# Editing a nanobody against a helical patch of CoaBC

The nanobody in this post covers a helix and a neighbouring stretch of loop and short helix on its target, the bifunctional phosphopantothenoylcysteine decarboxylase/phosphopantothenate--cysteine ligase CoaBC from Verrucomicrobiota. Nothing here has been tested in a lab: the structures and all effects on binding are a model's predictions.

Target sequence: MRIVVTAGPTREPIDPVRFISNRSSGKMGYAIAEAALERGDVVTLISGPVAITPPKEAALVQITTSDELYAAVHQHVRDADVLVMCAAVSDYKPTQAATRKLEKQTRDFSLPLTPTRDILASLAREDRSCLVVGFAAETHDLETRARTKLARKNCDMIVANDVSGTDLGMESDYNAVTVFFANGDRKQITRAKKRIVARELMKIISEMIEKRLTKKT

Starting nanobody: EVQLVESGGGLVQPGGSLTLSCAASGFTVSSYDMAWYRQAPGKKRELVAGILADGLALYMDSVKGRFTISRDNAKNSVYLQMNSLRAEDTAVYYCARDPWDSGFNSSNVLSWGQGTLVTVSS

In silico complex, binder last:
């Protein structure tokens, strides 16, 4: 199958030197891309800046900003069977990035922010054929927040983890997740290395694709 | 009184080039995501290329490297430079005003032009 995986953080420029970003290492998204390649899938990996060497067999699309990610997703999703939105997209960006490095001043500096595009919300079901997998990192009320995101973002499933502890999950080699499905079902993947979690997620995704094909026949 | 007026279509040989123009009135093109769609006979209208309000362009794989979308804010116009044209590029081409955050979804297009026919034939 053809799968698009997004990974890593976006970086929203303040000026040519500085940016707003998330602590994401890209490990989970890269692990999912690797697991898909192990299954023989055709993988497009849309990646923000990370220190991980991309797998050679994946079609790498490098992005930096949330707008670049939005454009890359909409460019590639129309030909995909599955989209996995694992990238850590900044919720806000500077309203206007400076074209020159900002000078330090002796008084308080205010930086106005504006919302970034909501990529998942822009993928309305009626205009797509692909299965959409969202990710949710939550500090509290994991199930309620994940199910709200599932309903509001029109995803087929949400992969949710609790990042409230000292192990932030985003940078760890380990993850533990709960998968929430649009039909109300759930599945727990107990704490394991991200590559093991990724293999289990790809098994779940493959089974959902098979169910779609069987229901059409 | 929003209007989008496409021009520049015509008959061209394979390998040839055309430039499509979309003159906009009643709104500022840089305030919206703008796009070119096309519809071949018997097929659904499909996205070809888009340009975000901030100027970032995107292209469908079928045209990437051959087509270039651009915008002239002073003329309030959007262009599609089409090079290395192929028979499968034959279609009516439509300029579209997409709302912000719509994902270039044809169902959510705010305004369509009337279309300009491009025929690629020997």
């Amino acid at each position: 199958m053809r799968i698009v995986v997004t990974a890593g953080p976006t970086r929203e420029p303040i000026d040519p030197v500085r940016f707003i970003s998330n602590r994401s290492s890209g490990k989970m998204g890269y692990a999912i891309a690797e697991a898909a390649l192990e299954r023989g899938d055709v993988v497009t990996l849309i990646s923000g800046p990370v220190a991980i060497t991309p797998p050679k067999e994946a079609a790498l699309v490098q992005i930096t900003t949330s707008d670049e990610l939005y454009a890359a997703v909409h460019q590639h999703v129309r030909d995909a069977d599955v989209l996995v939105m694992c990238a850590a997209v900044s919720d806000y960006k500077p309203t206007q990035a400076a074209t020159r490095k900002l000078e330090k001043q002796t008084r308080d500096f205010s930086l106005p922010l504006t919302p970034t595009r909501d990529i998942l919300a822009s993928l309305a079901r009626e205009d797509r054929s692909c299965l959409v997998v969202g990710f949710a990192a939550e500090t509290h009320d994991l199930e309620t927040r994940a199910r709200t995101k599932l309903a509001r973002k029109n995803c087929d499933m949400i992969v949710a983890n609790d990042v409230s502890g000292t192990d932030l999950g985003m940078e760890s080699d380990y993850n533990a997740v709960t998968v929430f499905f649009a039909n109300g079902d759930r599945k727990q993947i107990t704490r394991a290395k991200k590559r093991i979690v990724a293999r289990e997620l790809m098994k779940i995704i493959s089974e959902m694709i098979e169910k779609r094909l069987t229901k059409k026949t | 009184e929003v209007q989008l007026v496409e021009s520049g279509g015509g008959l061209v040989q394979p390998g040839g080039s055309l430039t499509l123009s979309c003159a906009a009135s009643g709104f500022t093109v840089s305030s919206y995501d703008m796009a070119w769609y096309r519809q071949a006979p018997g097929k659904k209208r499909e996205l070809v290329a888009g340009i975000l309000a901030d100027g970032l362009a995107l292209y469908m794989d079928s045209v990437k490297g051959r087509f270039t979308i651009s915008r002239d804010n002073a003329k309030n116009s959007v262009y599609l430079q089409m090079n290395s044209l192929r028979a499968e590029d034959t279609a009516v081409y439509y300029c579209a005003r997409d709302p912000w955050d719509s994902g270039f979804n044809s169902s959510n297009v705010l305004s369509w032009g009337q279309g300009t026919l491009v025929t690629v034939s020997s």

Numbering runs sequentially along each chain, without an antibody scheme. The target's helix presents acidic D67, E68 and D79, basic R78, and Y70, A71 and Q75 between them. The neighbouring stretch carries R117 and D127. The binder's CDR2 lies along the helix, CDR1 meets target R117, and CDR3 spans both parts.

Each candidate is made from, and compared with, the best design so far, called the template.

## 1. L52F/L56I/Y59V/S107R

With L52F/L56I/Y59V/S107R, the design ranks far worse. In the template, binder L52 rests against target Y70 and R117, and binder L56 against target D67 and E68. Binder Y59 grazes target Q75, while binder S107 hydrogen-bonds to target D127. The model cannot place the edited binder reliably, and no single edit can be blamed. The start remains the template.

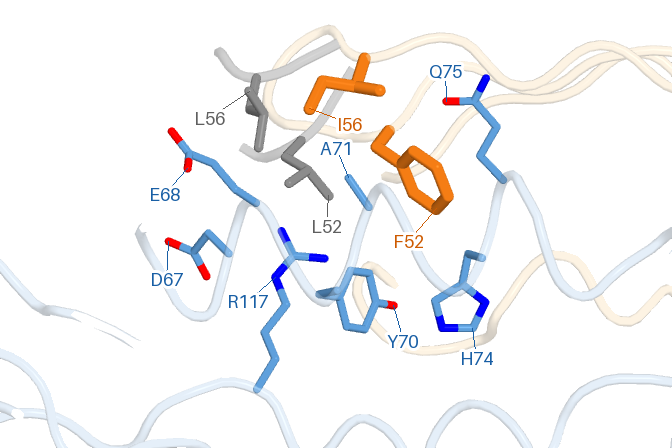
L52F and L56I near target D67, E68, Y70 and R117, with old side chains gray, new ones orange and target residues blue. Here and below, any dashes link polar atoms that lie close in one sampled model; some don't hold up in repeat predictions, and the text doesn't count them.

## 2. A53T

A53T makes the nanobody more likely to bind, by the model. Threonine adds a hydroxyl and a methyl group in CDR2, yet like alanine it only brushes target R117. The new contact appears elsewhere, as binder W100 settles against target T116, so the benefit may come from a small shift in neighbouring loops. A53T is carried forward.

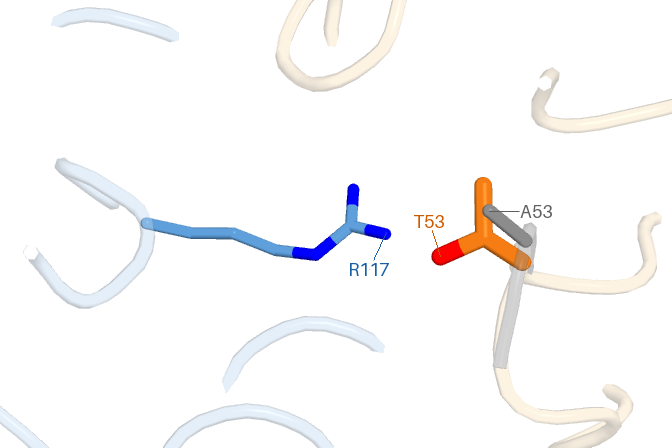
A53T beside target R117.

## 3. F104Y

Predicted affinity decreases sharply with F104Y, and the edit is dropped. Binder F104, in CDR3, hydrogen-bonds to target R78 through its backbone. Tyrosine could in principle keep that bond, yet the candidate has no dependable pose. The contacts do not explain why one extra hydroxyl costs so much.

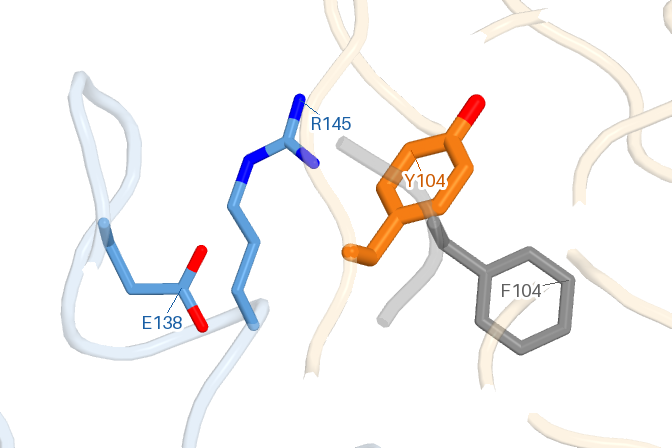
F104Y with target E138 and R145, the template overlaid on the candidate's pose.

## 4. S102Y

S102Y ranks far below the template. The CDR3 serine lightly touches target Y70 and S122, whereas the tyrosine version cannot be placed with confidence. A large ring may simply not fit where this loop approaches the target.

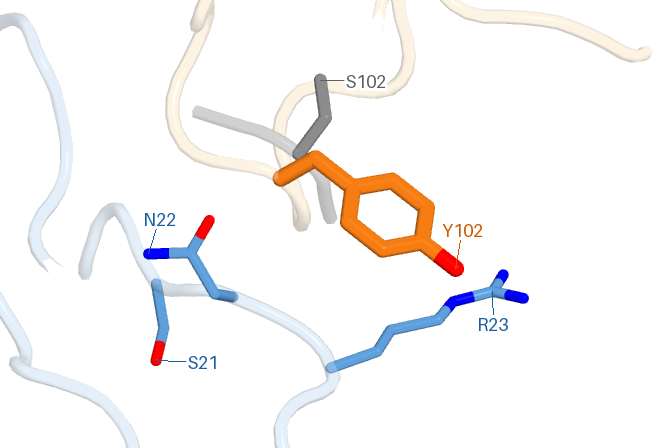
S102Y in an overlay on the new pose, with target S21, N22 and R23.

## 5. N105K

The model finds N105K much less likely to bind, so the template stands. Binder N105, in CDR3, now makes only glancing contact with target R78 and D127, and with lysine no convincing complex forms. A positive charge near target R78 may be unwelcome, although the nearby acid makes that reading uncertain.

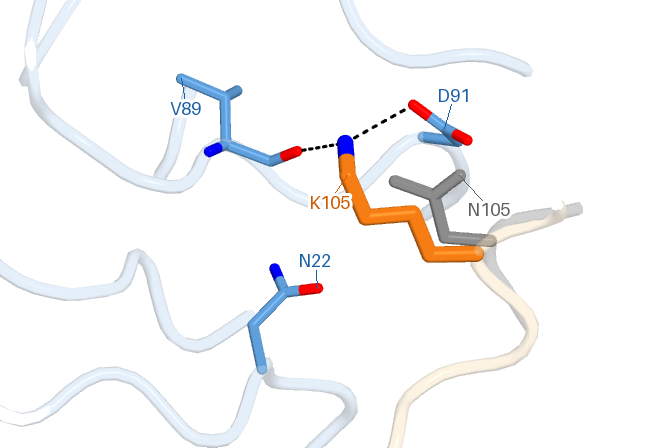
N105K in an overlay on the new pose, with target N22, V89 and D91.

## 6. V29F/D101G/N105M/S106E

Predicted affinity increases with V29F/D101G/N105M/S106E. Where binder N105 skimmed target R78 and D127, methionine lies against target L123 and A124, a nonpolar spot suited to its flexible, greasy side chain. Binder D101G keeps light contact with target Y70, R117 and S122, and also brushes target D118, having shed a negative charge near that acid. Binder positions 29, in CDR1, and 106, in CDR3, make no lasting target contact before or after.

The methionine packing is a plausible source of the gain, but no variant isolates it. All four edits join A53T in the template.

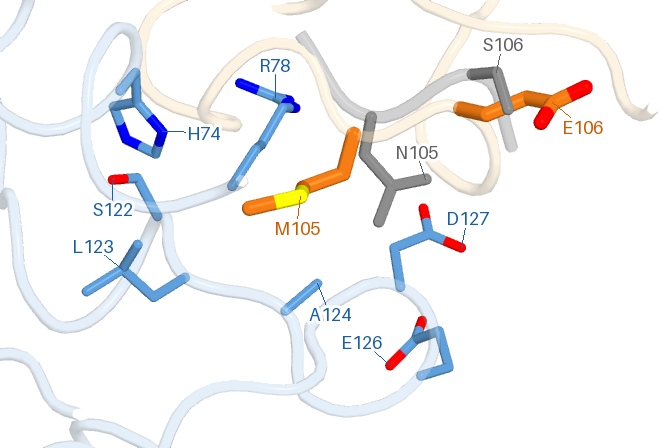
N105M and S106E with target R78, L123, A124 and D127.

## 7. W100R

W100R ranks far worse than the new template. The CDR3 tryptophan lays its broad ring against target T116 and R117. Arginine still leans on R117, but loses the T116 packing and brings a positive charge close to target K93 and R117. Repulsion and lost packing probably both contribute.

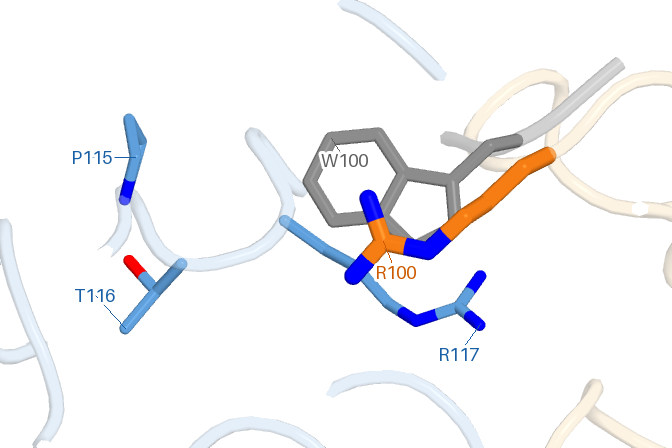
W100R beside target P115, T116 and R117.

## 8. D33N

With D33N, binding becomes much less likely, by the model, and the edit is discarded. Binder D33, in CDR1, forms a salt bridge with target R117, while the asparagine version finds no reliable pose. Asparagine is nearly the same size but neutral, which suggests that the charge matters.

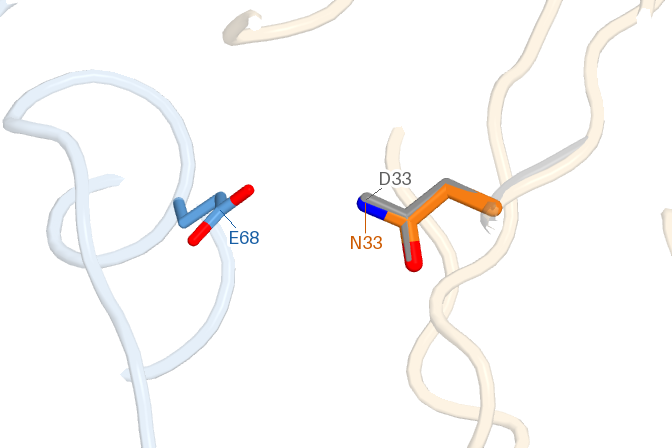
D33N in an overlay on the new pose, with target E68.

## 9. D33E/L58K/G103L/E106D

D33E/L58K/G103L/E106D brings a large decrease in predicted affinity. In the template, binder D33 pairs with target R117, binder L58 covers target A71, and the backbone of binder G103 hydrogen-bonds to target Y70, H74 and R78. Binder E106 has no steady partner.

The candidate's placement is uncertain. Glutamate keeps the charge but may reach too far, lysine puts a charge on a nonpolar contact, and leucine may crowd the close approach that glycine allows. These effects cannot be separated here.

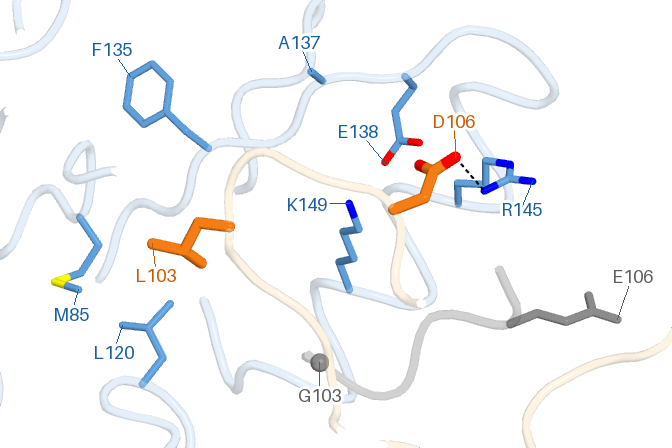
G103L and E106D in an overlay on the new pose, with target F135, E138, R145 and K149.

## 10. S102D

The S102D candidate ranks far worse. The serine's faint contacts with target Y70 and S122 give way to a complex the model cannot settle on. Since both tyrosine and the much smaller aspartate fare badly, this position may need a residue that is both small and neutral.

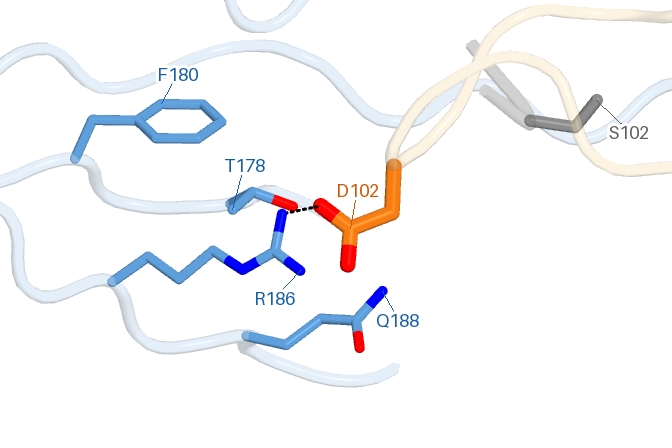
S102D in an overlay on the new pose, with target T178, F180, R186 and Q188.

## 11. D33Q/L58N/S102Y/S107H

By the model, D33Q/L58N/S102Y/S107H is far less likely to bind. The edits remove the charge facing target R117, put a polar group where leucine met target A71, and replace binder S107, which now hydrogen-bonds to target E126 and D127. No trustworthy pose results. S102Y was already very costly alone on an earlier template, so this says little about the other edits.

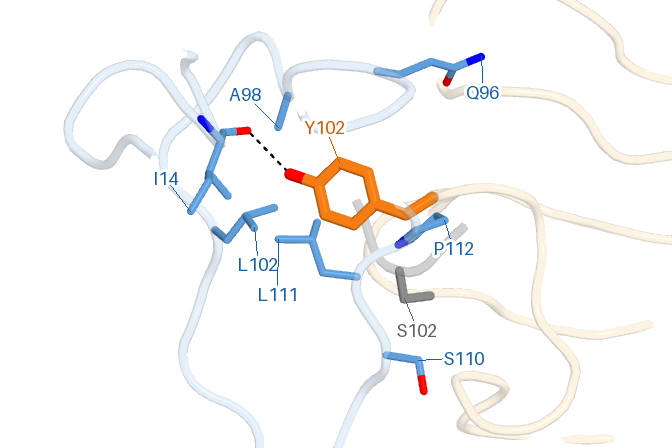
S102Y in an overlay on the new pose, with target I14, Q96, L111 and P112.

## 12. A57T/D98I/W100K/M105D

Predicted affinity decreases steeply for A57T/D98I/W100K/M105D. Binder A57 only grazes target A71, and binder D98 has no consistent target contact. The other two edits put charges at packing positions: lysine by target T116 and R117, and aspartate by target L123 and A124. Both look ill matched, but without a credible pose that remains an inference.

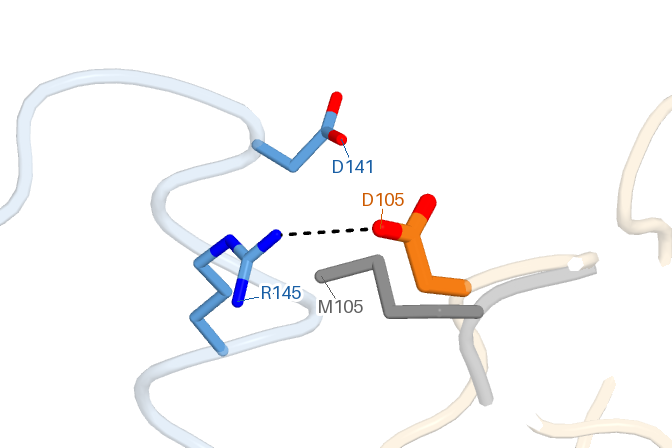
M105D in an overlay on the new pose, with target D141 and R145.

## 13. G101M

G101M ranks much worse, so glycine stays. Binder G101 sits lightly against target Y70, R117, D118 and S122, whereas methionine presses on D118. A long nonpolar side chain is a poor partner for an acid, and its bulk may displace CDR3.

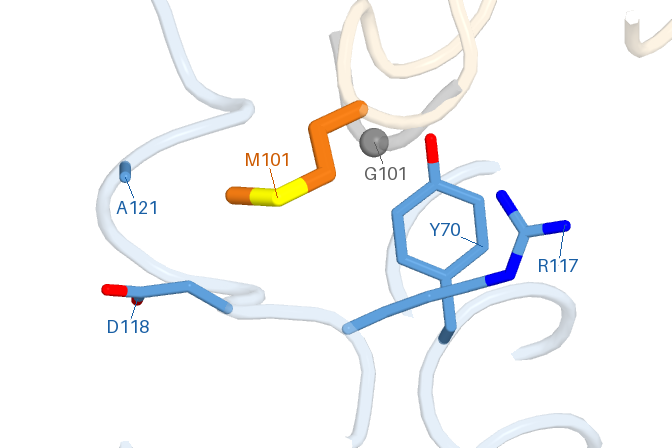
G101M among target Y70, R117, D118 and A121.

## 14. S102P/F104Y/M105I/S107L

The model rates S102P/F104Y/M105I/S107L much less likely to bind. In the template, this part of CDR3 touches target Y70 and S122, covers L123 and A124, and hydrogen-bonds to R78, E126 and D127. The edited loop yields no reliable placement. Proline restricts the backbone, isoleucine branches where methionine does not, and leucine lacks serine's hydroxyl. F104Y, very costly alone earlier, could also be enough.

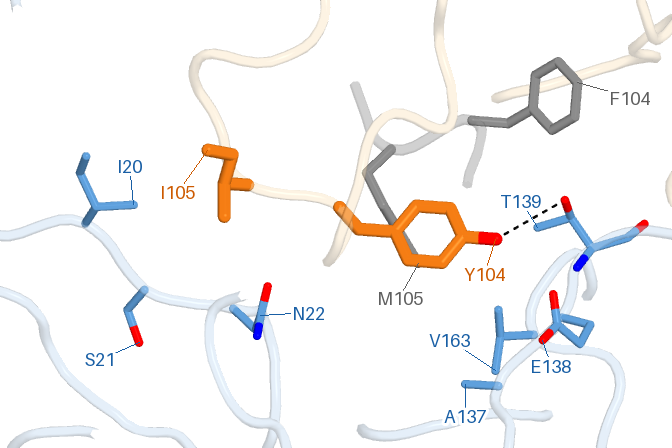
M105I and F104Y in an overlay on the new pose, with target I20, N22, E138 and V163.

## 15. D33Y

D33Y causes predicted affinity to decrease greatly. The salt bridge to target R117 is lost, and the binder's position becomes uncertain. An aromatic ring can stack on arginine, but here that appears to be no substitute for a compact acid.

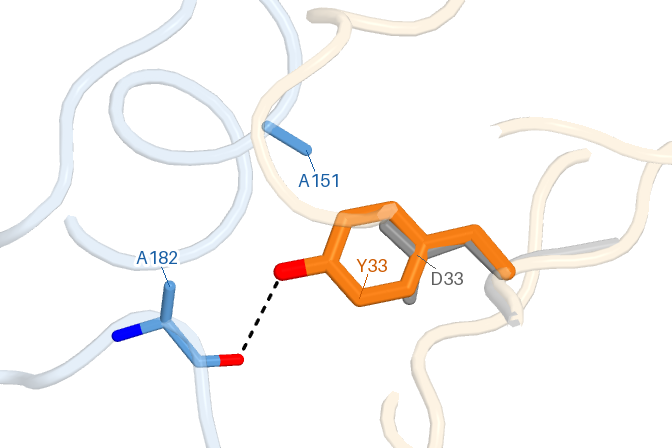
D33Y in an overlay on the new pose, with target A151 and A182.

## 16. D33L

D33L ranks far worse, leaving the template unchanged. Leucine has roughly aspartate's branched shape but cannot form its salt bridge with target R117, and no convincing pose emerges. As with asparagine, shape without charge seems insufficient.

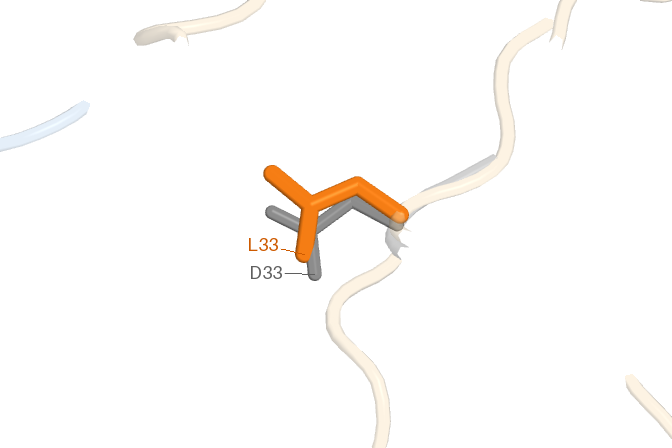
D33L, with the template overlaid on the candidate's pose.

## The best design and what the target wants

The best design is candidate 6, which carries V29F/A53T/D101G/N105M/S106E relative to the start. It ranks far better than the start, and the model has moderate confidence in its interface.

Final nanobody: EVQLVESGGGLVQPGGSLTLSCAASGFTFSSYDMAWYRQAPGKKRELVAGILTDGLALYMDSVKGRFTISRDNAKNSVYLQMNSLRAEDTAVYYCARDPWGSGFMESNVLSWGQGTLVTVSS

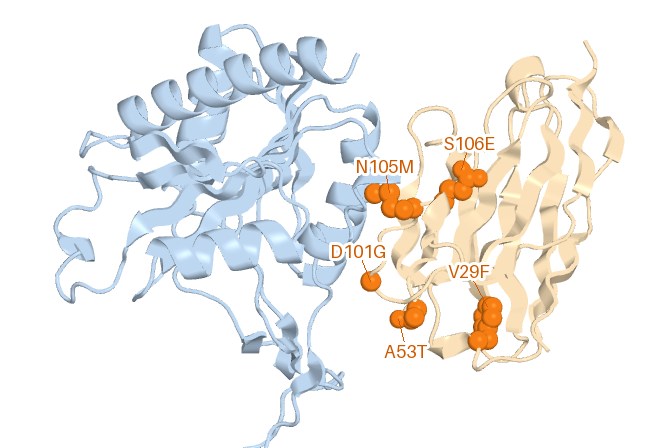
The whole final complex, with the target pale blue, the binder pale orange and side chains that differ from the start as orange spheres.

The predictions favor a binder that surrounds target R117, with aspartate at binder position 33 for the salt bridge and W100 and L52 packed alongside. Along the target helix, binder L52, L56, L58 and M60 supply nonpolar contact, though none is tested alone. Binder D54 and D61 remain near like charges, target D67 and D79, at an unknown cost.

In CDR3, the predictions favor small residues at 101 to 103 and phenylalanine at 104, with the backbone of 103 and 104 hydrogen-bonding to the target helix around R78. The best design also sets binder M105 against target L123 and A124, and binder S107 against target E126 and D127, although support for both comes from combined edits.

The changes to avoid, by the model, are removing the acid at binder position 33, placing a positive charge at 100 or 105, adding bulk at 101, adding bulk or negative charge at 102, and putting tyrosine at 104.